Scientist: The target is an ArsR family transcriptional regulator from Sulfobacillus. Its site spans a helical surface and the neighbouring strands and loops, and the design is a 93-residue minibinder.

Target sequence: MTTEEVSILFKALSDQTRLRMVTLLSRREYCNCEFVSIFGISQPAISRHIARLKEARLIHERRPGQWIYYSLNPSTWDRLPSFSQILEDLGQHDAVILRTVDQAPGCPVPDHERH

Starting binder: DPVRREYSLQTENGSITVNLFGKDKAELIINGKTFSSKLYNDDKDPSFLEFEYIAGDTGETFYLQVMFRKDASEEAIMAELVEAAEFIQEELQ

This is the structural model for those sequences.
Amino acid sequence: MTTEEVSILFKALSDQTRLRMVTLLSRREYCNCEFVSIFGISQPAISRHIARLKEARLIHERRPGQWIYYSLNPSTWDRLPSFSQILEDLGQHDAVILRTVDQAPGCPVPDHERH
Amino acid sequence: DPVRREYSLQTENGSITVNLFGKDKAELIINGKTFSSKLYNDDKDPSFLEFEYIAGDTGETFYLQVMFRKDASEEAIMAELVEAAEFIQEELQ
Repeated sequence: MTTEEVSILFKALSDQTRLRMVTLLSRREYCNCEFVSIFGISQPAISRHIARLKEARLIHERRPGQWIYYSLNPSTWDRLPSFSQILEDLGQHDAVILRTVDQAPGCPVPDHERH
Repeated sequence: DPVRREYSLQTENGSITVNLFGKDKAELIINGKTFSSKLYNDDKDPSFLEFEYIAGDTGETFYLQVMFRKDASEEAIMAELVEAAEFIQEELQ
């Protein structure tokens, strides 16, 4: 990756919520309503974070039914194996992420649409 | 047909009018441009109203979903729609 590409990535991840989003996404995909429940902020605020991650090409979306699911963009993250280790470390120490792992999703999302 | 509920405001970025038609449909009129919703998951809880907009350097398509429970008031849904319209207005600058 070029210095410019890495700079864009760091700018997108300079926010604690977006760092936590990509850390969660490294473990499974999530939908918008799950992020609303996890972070306790408004739906437009979650959508703003999603837009910043999507613009930086850090995440993908898919739509198997009516819900939109977000996942890490492998085209980007496969080029960043060392940064993926940082996300693993955050996932083991961050209080918000640890609390999320221990709780059921905040909204009823059909399991057959999940992945 | 559901009764129309309307809310209008001025922001530092221009004008916003939100029209809500029961819980089935909404229109966001942002600086004279109309963004119409689609209702999803309407027989289930939660349901959501979805808006599509184009922004960013590449002209990418983005989605904003306003979710609500079946017991949500139209006032609560309207408040979320106003916030959504303000967000899209900012993204279009």

Colleague: Every structure and binding outcome here is computed, not measured. Each round compares a variant with the incumbent, the best design so far.

Scientist: Is binding impaired by Q65A, in the binder's seventh strand?

Colleague: Yes, severely, according to the prediction. Q65 rests against the target's I68, whereas the alanine variant has no reliable docked arrangement. A lone methyl group is probably too short to fill that space.

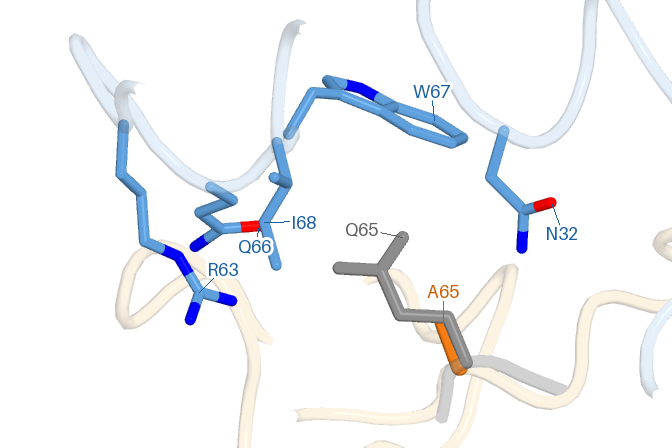
Q65A laid onto the earlier pose near target Q66 and I68, with the old side chain gray, the new one orange and target residues blue. Throughout, dashed lines are the polar contacts of just the one model drawn; the text counts only contacts that most of the models share.

Scientist: After Q65M, does the binder bind more or less avidly?

Colleague: Much less avidly, the model suggests, and again it cannot place the binder with confidence. Methionine has roughly glutamine's reach, so length alone seems insufficient. The polar amide may matter too, and Q65 stays.

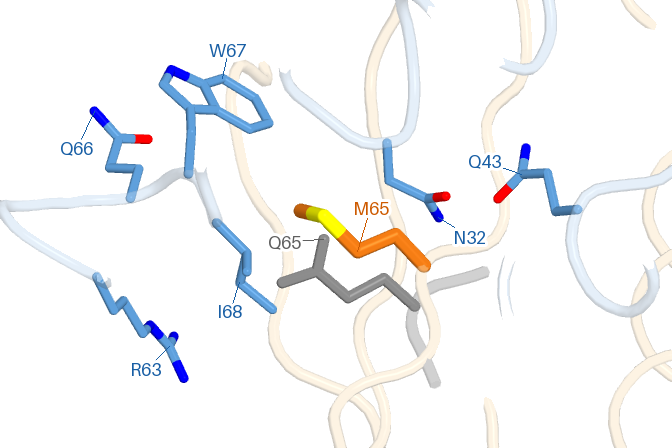
Q65M beside target R63, Q66, W67 and I68.

Scientist: Does E83Y, in the binder's helix, show enhanced affinity over the incumbent?

Colleague: No, predicted affinity is greatly diminished. E83 hydrogen-bonds to the target's S42 and lies against its P44. With tyrosine, no trustworthy pose emerges. Glutamate often suits the start of a helix, like the target's here, where a bulky ring may fit poorly.

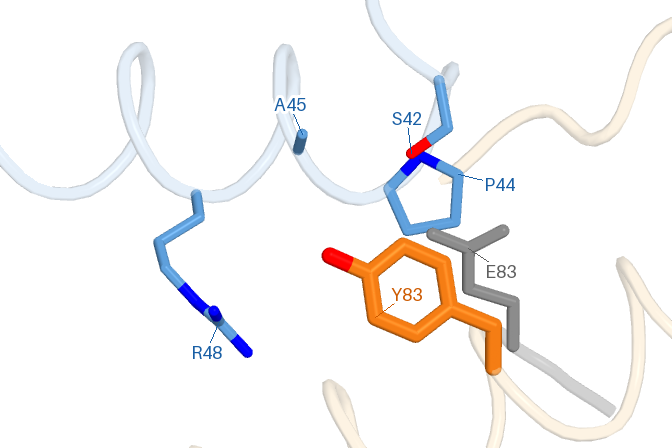
E83Y with target S42, P44, A45 and R48.

Scientist: Is binding impaired by the loop swap P46Q?

Colleague: No, it's predicted to be preserved. Glutamine leans on the target's P108 as proline does, suggesting that the ring is dispensable. Nearby contacts shift without a clear benefit, so the incumbent stays.

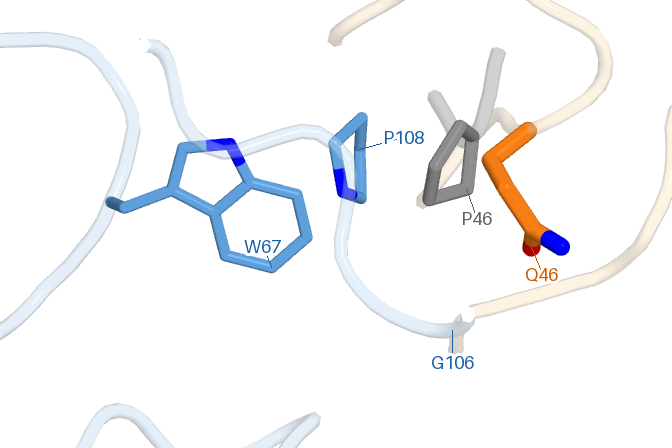
P46Q near target W67, G106 and P108.

Scientist: After D57K, in another loop, is binding more or less avid?

Colleague: More avid in the model, and this becomes the incumbent. D57 has no lasting partner, while lysine just grazes the target's E55. Binder F87 also loses touch with target P44. The new contact is slim, but replacing negative charge with positive near a glutamate plausibly helps even at a distance.

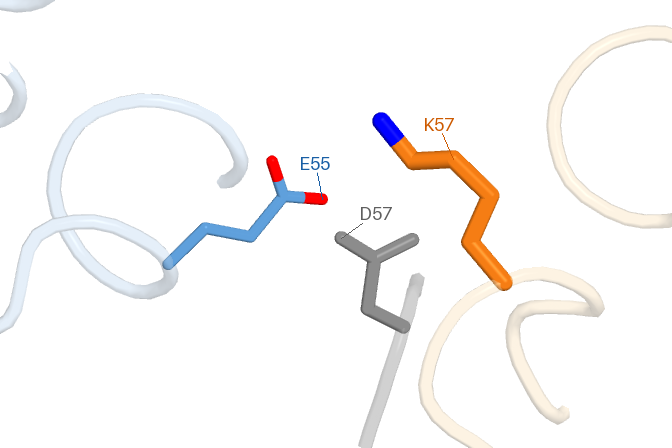
D57K and target E55.

Scientist: Does F62E, in the seventh strand, enhance affinity?

Colleague: Yes, computed affinity is enhanced, and the swap is carried forward with K57. Phenylalanine lies against the target's A51 and K54. Glutamate forms a salt bridge with that lysine, and binder K57 now pairs with target E55. These pairs apparently outweigh the nearby negative charge of target E61, the loss of binder E60's salt bridges and binder Y63's parting from target I68.

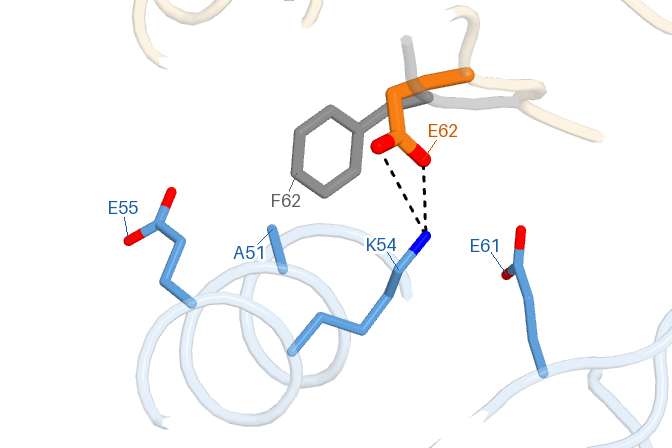
F62E among target A51, K54, E55 and E61.

Scientist: Is binding impaired by P46M together with E50Y, in the sixth strand?

Colleague: Yes, the predicted loss is large. M46 keeps the contact with target P108. Y50 meets the target's Q66 and I68 and hydrogen-bonds to the Q66 backbone, but E50's salt bridge to target R63 is gone, as is binder K57's to target E55. I suspect those lost charge pairs, though neither swap is tested alone.

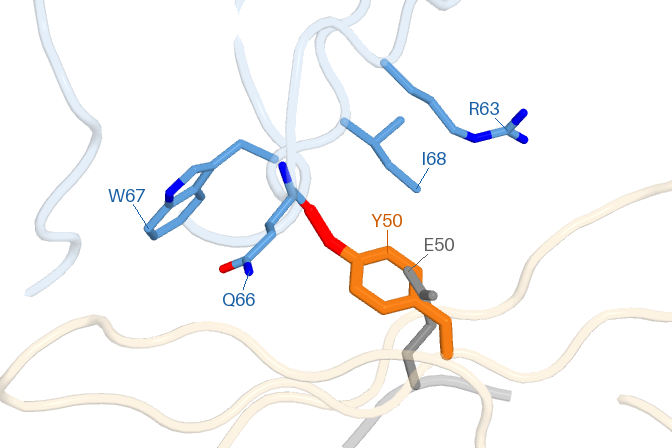
E50Y with target R63, Q66, W67 and I68.

Scientist: After E91H, near the end of the binder's helix, does it bind more or less avidly?

Colleague: Far less avidly, by the prediction. E91 forms a salt bridge with the target's R52, despite sitting near its like-charged E55. Histidine only brushes target R48 and A51. The bridge seems to be worth more than relief from that repulsion.

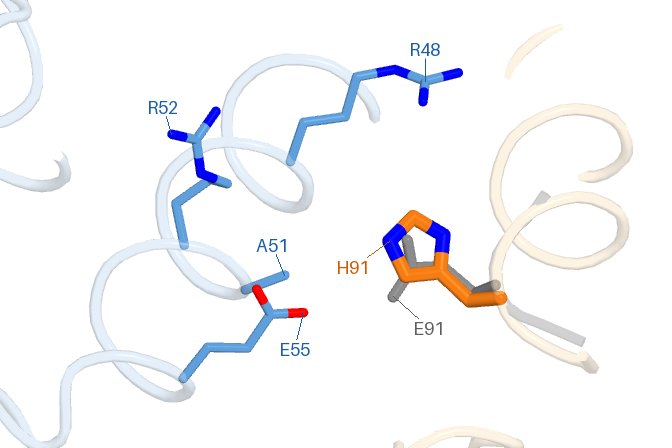
E91H near target R48, A51, R52 and E55.

Scientist: Does combining Y40K, in the fifth strand, with F87L, in the helix, enhance affinity?

Colleague: No, modelled affinity is diminished. K40 retains tyrosine's contact with target Q66 but brings positive charge close to target R63. L87 still touches the target's S47 and R48, with a smaller side chain than phenylalanine. Repulsion, poorer packing or both could be responsible.

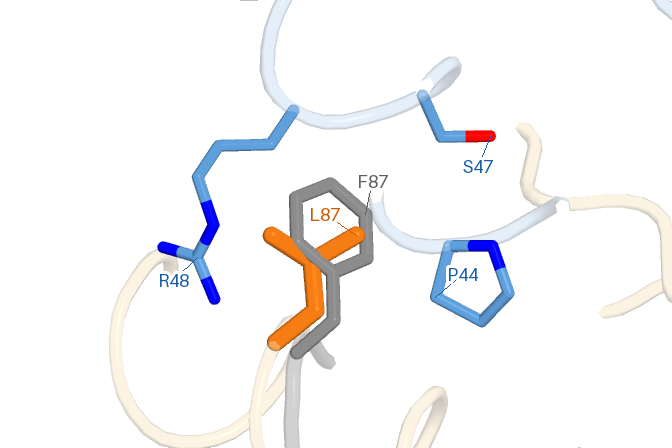
F87L beside target P44, S47 and R48.

Scientist: Is binding impaired by M67V, in the seventh strand?

Colleague: No, it's expected to be preserved. Valine still nestles against the target's C33, Q43 and W67, though the contact with its N32 and the backbone hydrogen bond to Q43 drop out. Methionine's length appears unnecessary, but without a gain the incumbent keeps M67.

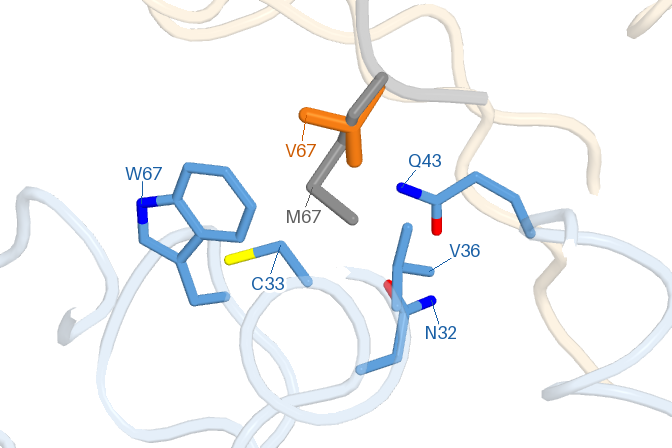
M67V among target N32, C33, Q43 and W67.

Scientist: After F48M, in the sixth strand, and A84G, in the helix, is binding more or less avid?

Colleague: More avid, the prediction says, and both swaps join the incumbent. M48 keeps phenylalanine's contact with target Q66 and gives up target W67. Position 84 only skims target P44, before and after. Elsewhere, binder Y40 gains a hydrogen bond to target R63 and binder F87 reaches target A51, while binder N41 loses its backbone bond to Q66. The interface may settle a little differently, but neither swap can take the credit alone.

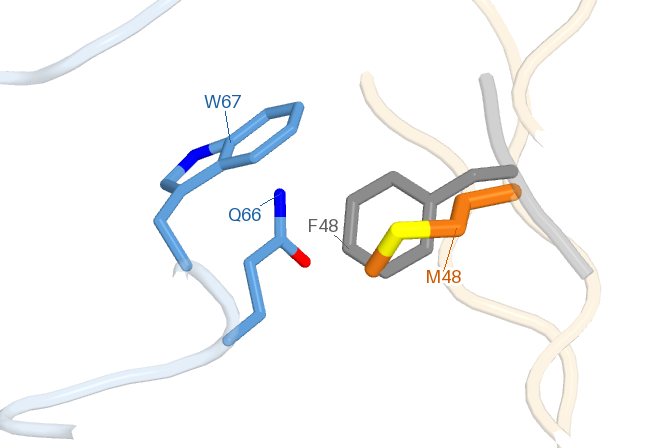
F48M with target Q66 and W67.

Scientist: Does the variant with M48Y and E83Y show enhanced affinity?

Colleague: No, predicted affinity falls sharply. The incumbent's M48 touches target Q66, and its E83 engages target S42 and P44, but this variant cannot be placed reliably. E83Y is damaging by itself in an earlier round and may suffice to explain this, leaving M48Y's effect unknown.

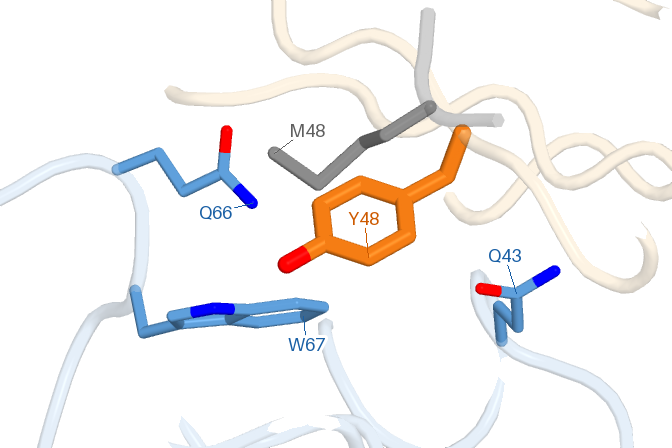
M48Y laid onto the earlier pose near target Q43, Q66 and W67.

Scientist: Is binding impaired by M67V with E91F?

Colleague: Yes, heavily in the model. V67 stays against the target's Q43 and W67 but leaves its C33. F91 lies on target R48 and A51, surrendering the salt bridge to target R52, although binder E90 picks up that arginine. Given the earlier neutral M67V and costly E91H, losing E91 is the likelier cause.

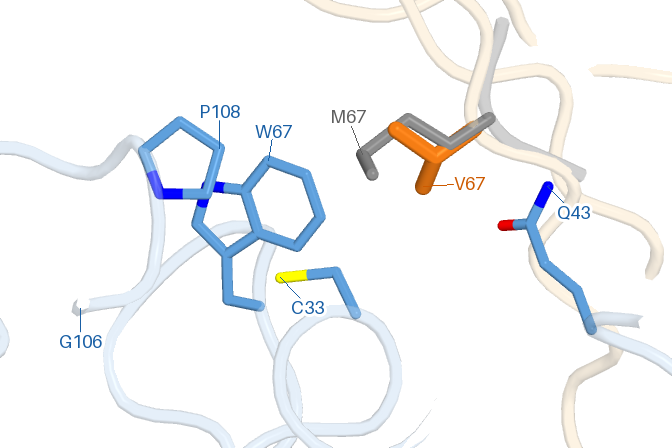
M67V near target C33, Q43 and W67.

Scientist: After R69K, in a loop, and E90W, in the helix, does the binder hold more or less avidly?

Colleague: Less avidly, as computed. Neither arginine nor lysine at 69 has a steady partner. E90 pairs with the target's R48, which tryptophan hardly reaches. That lost salt bridge is the natural suspect, even with binder M48 gaining contact with target W67, but this round doesn't separate the swaps.

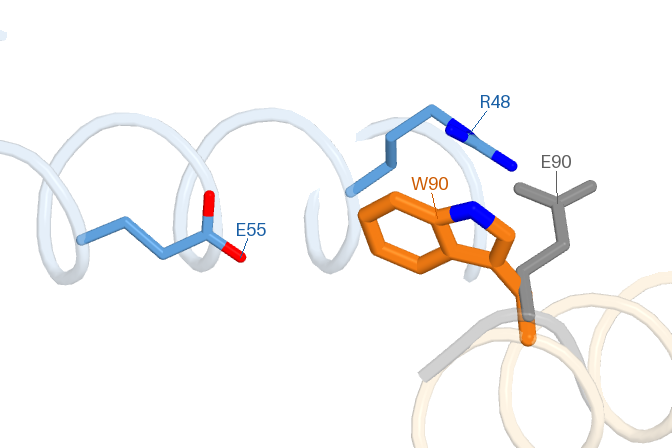
E90W with target R48 and E55.

Scientist: Does F87E improve affinity over the incumbent?

Colleague: No, it's predicted to be far weaker, with no dependable pose. F87 covers the target's S47, R48 and A51. An acid beside arginine might sound attractive, but arginine also has a hydrocarbon stalk, and this spot seems to want a broad nonpolar face.

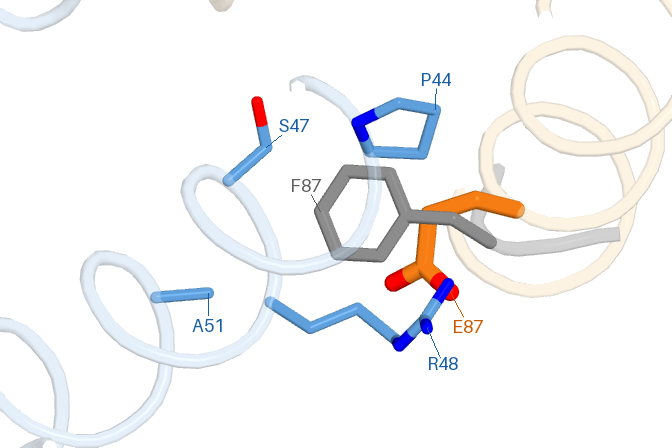
F87E beside target P44, S47, R48 and A51.

Scientist: Is binding impaired by E62L with M67S?

Colleague: No, modelled binding is preserved, and the incumbent stays. L62 trades the salt bridge for packing against the target's A51 and K54. S67 keeps the backbone hydrogen bond to target Q43 while shedding methionine's packing. Target E55 loses binder K57 but gains binder T58 and E60. Both positions seem adaptable, although one swap could be offsetting the other.

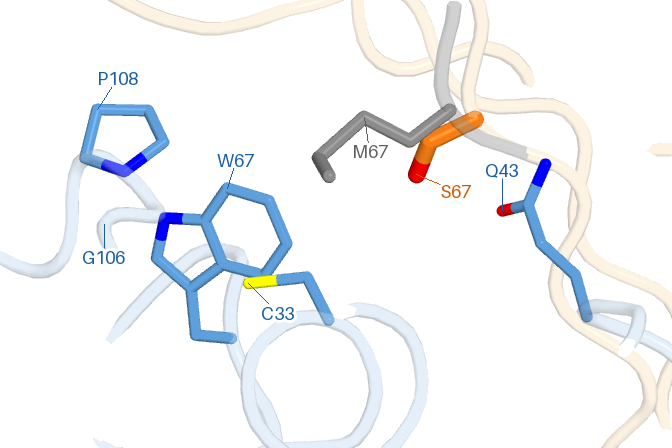
M67S near target C33, Q43 and W67.

Scientist: After Y40R and F87N, is binding more or less avid?

Colleague: Much less avid, the model indicates. R40 loses tyrosine's hydrogen bond to target R63 and its contact with target Q66, and sets two positive charges side by side. N87 hydrogen-bonds to the backbone of target P44 but abandons the patch the ring covers. Either swap could hurt, and new contacts from binder N41 and M48 apparently don't compensate.

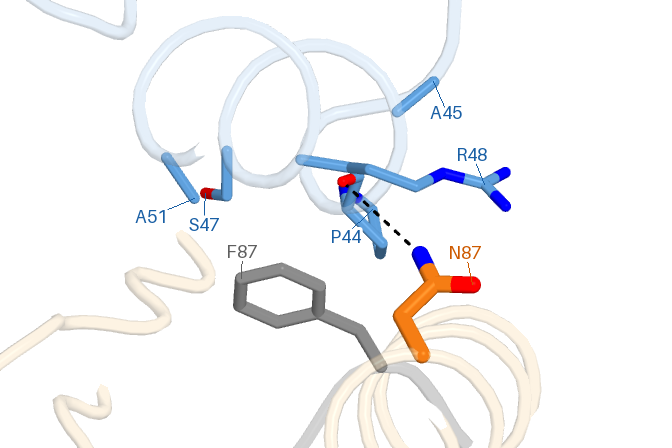
F87N with target P44, S47, R48 and A51.

Scientist: Does Y40N with Q65E enhance affinity?

Colleague: No, computed affinity is greatly diminished. N40 touches target Q66 and makes a backbone hydrogen bond with it, but tyrosine's bond to target R63 disappears. E65 still rests on target I68, yet lacks the hydrogen bond that the incumbent's Q65 makes to the Q66 backbone. Glutamine can donate such a bond and charged glutamate cannot. That fits the alanine and methionine results, though Y40N may share the blame.

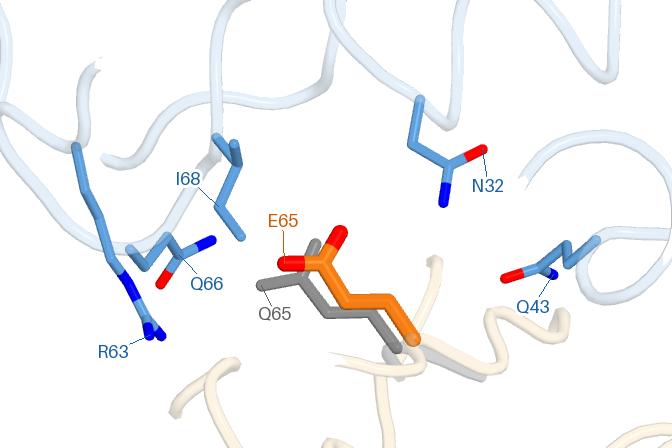
Q65E among target R63, Q66 and I68.

Scientist: Which design ranks best overall?

Colleague: The one carrying F48M, D57K, F62E and A84G. Its predicted binding is far better than the start's, and its interface is modelled with confidence.

Its sequence: DPVRREYSLQTENGSITVNLFGKDKAELIINGKTFSSKLYNDDKDPSMLEFEYIAGKTGETEYLQVMFRKDASEEAIMAELVEGAEFIQEELQ

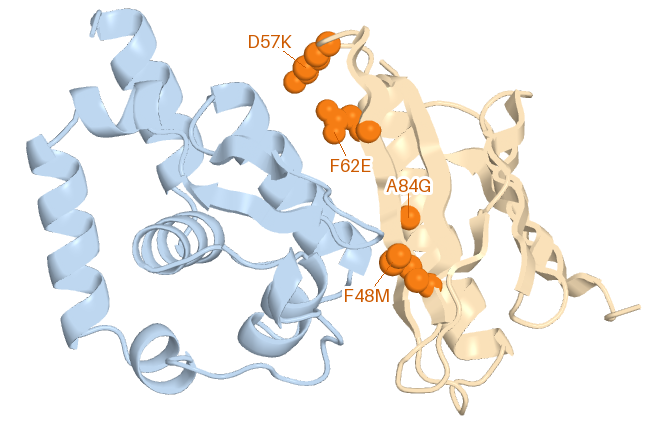
The whole final complex, with the target pale blue, the binder pale orange and side chains that differ from the start as orange spheres.

Scientist: So what does this target want from a binder?

Colleague: The predictions favor a binder helix with acidic residues around an aromatic one. E83 meets the target's S42, F87 covers its S47, R48 and A51, and E90 and E91 pair with its R48 and R52. On the binder's sheet, they favor glutamine at 65 against the target's I68 and Q66 backbone, with E50 and Y40 facing its R63. The evidence for binder positions 40, 50 and 90 comes only from paired swaps.

They also favor matching the target's local charges, with binder K57 near its E55 and binder E62 near its K54. M48 and G84 are favored as a pair, while binder positions 46 and 67 accept some variety.

The things to avoid, by these predictions, are replacing Q65, making position 87 polar, trading the helix's interface glutamates for aromatic rings and, more tentatively, putting positive charge at 40 beside the target's R63.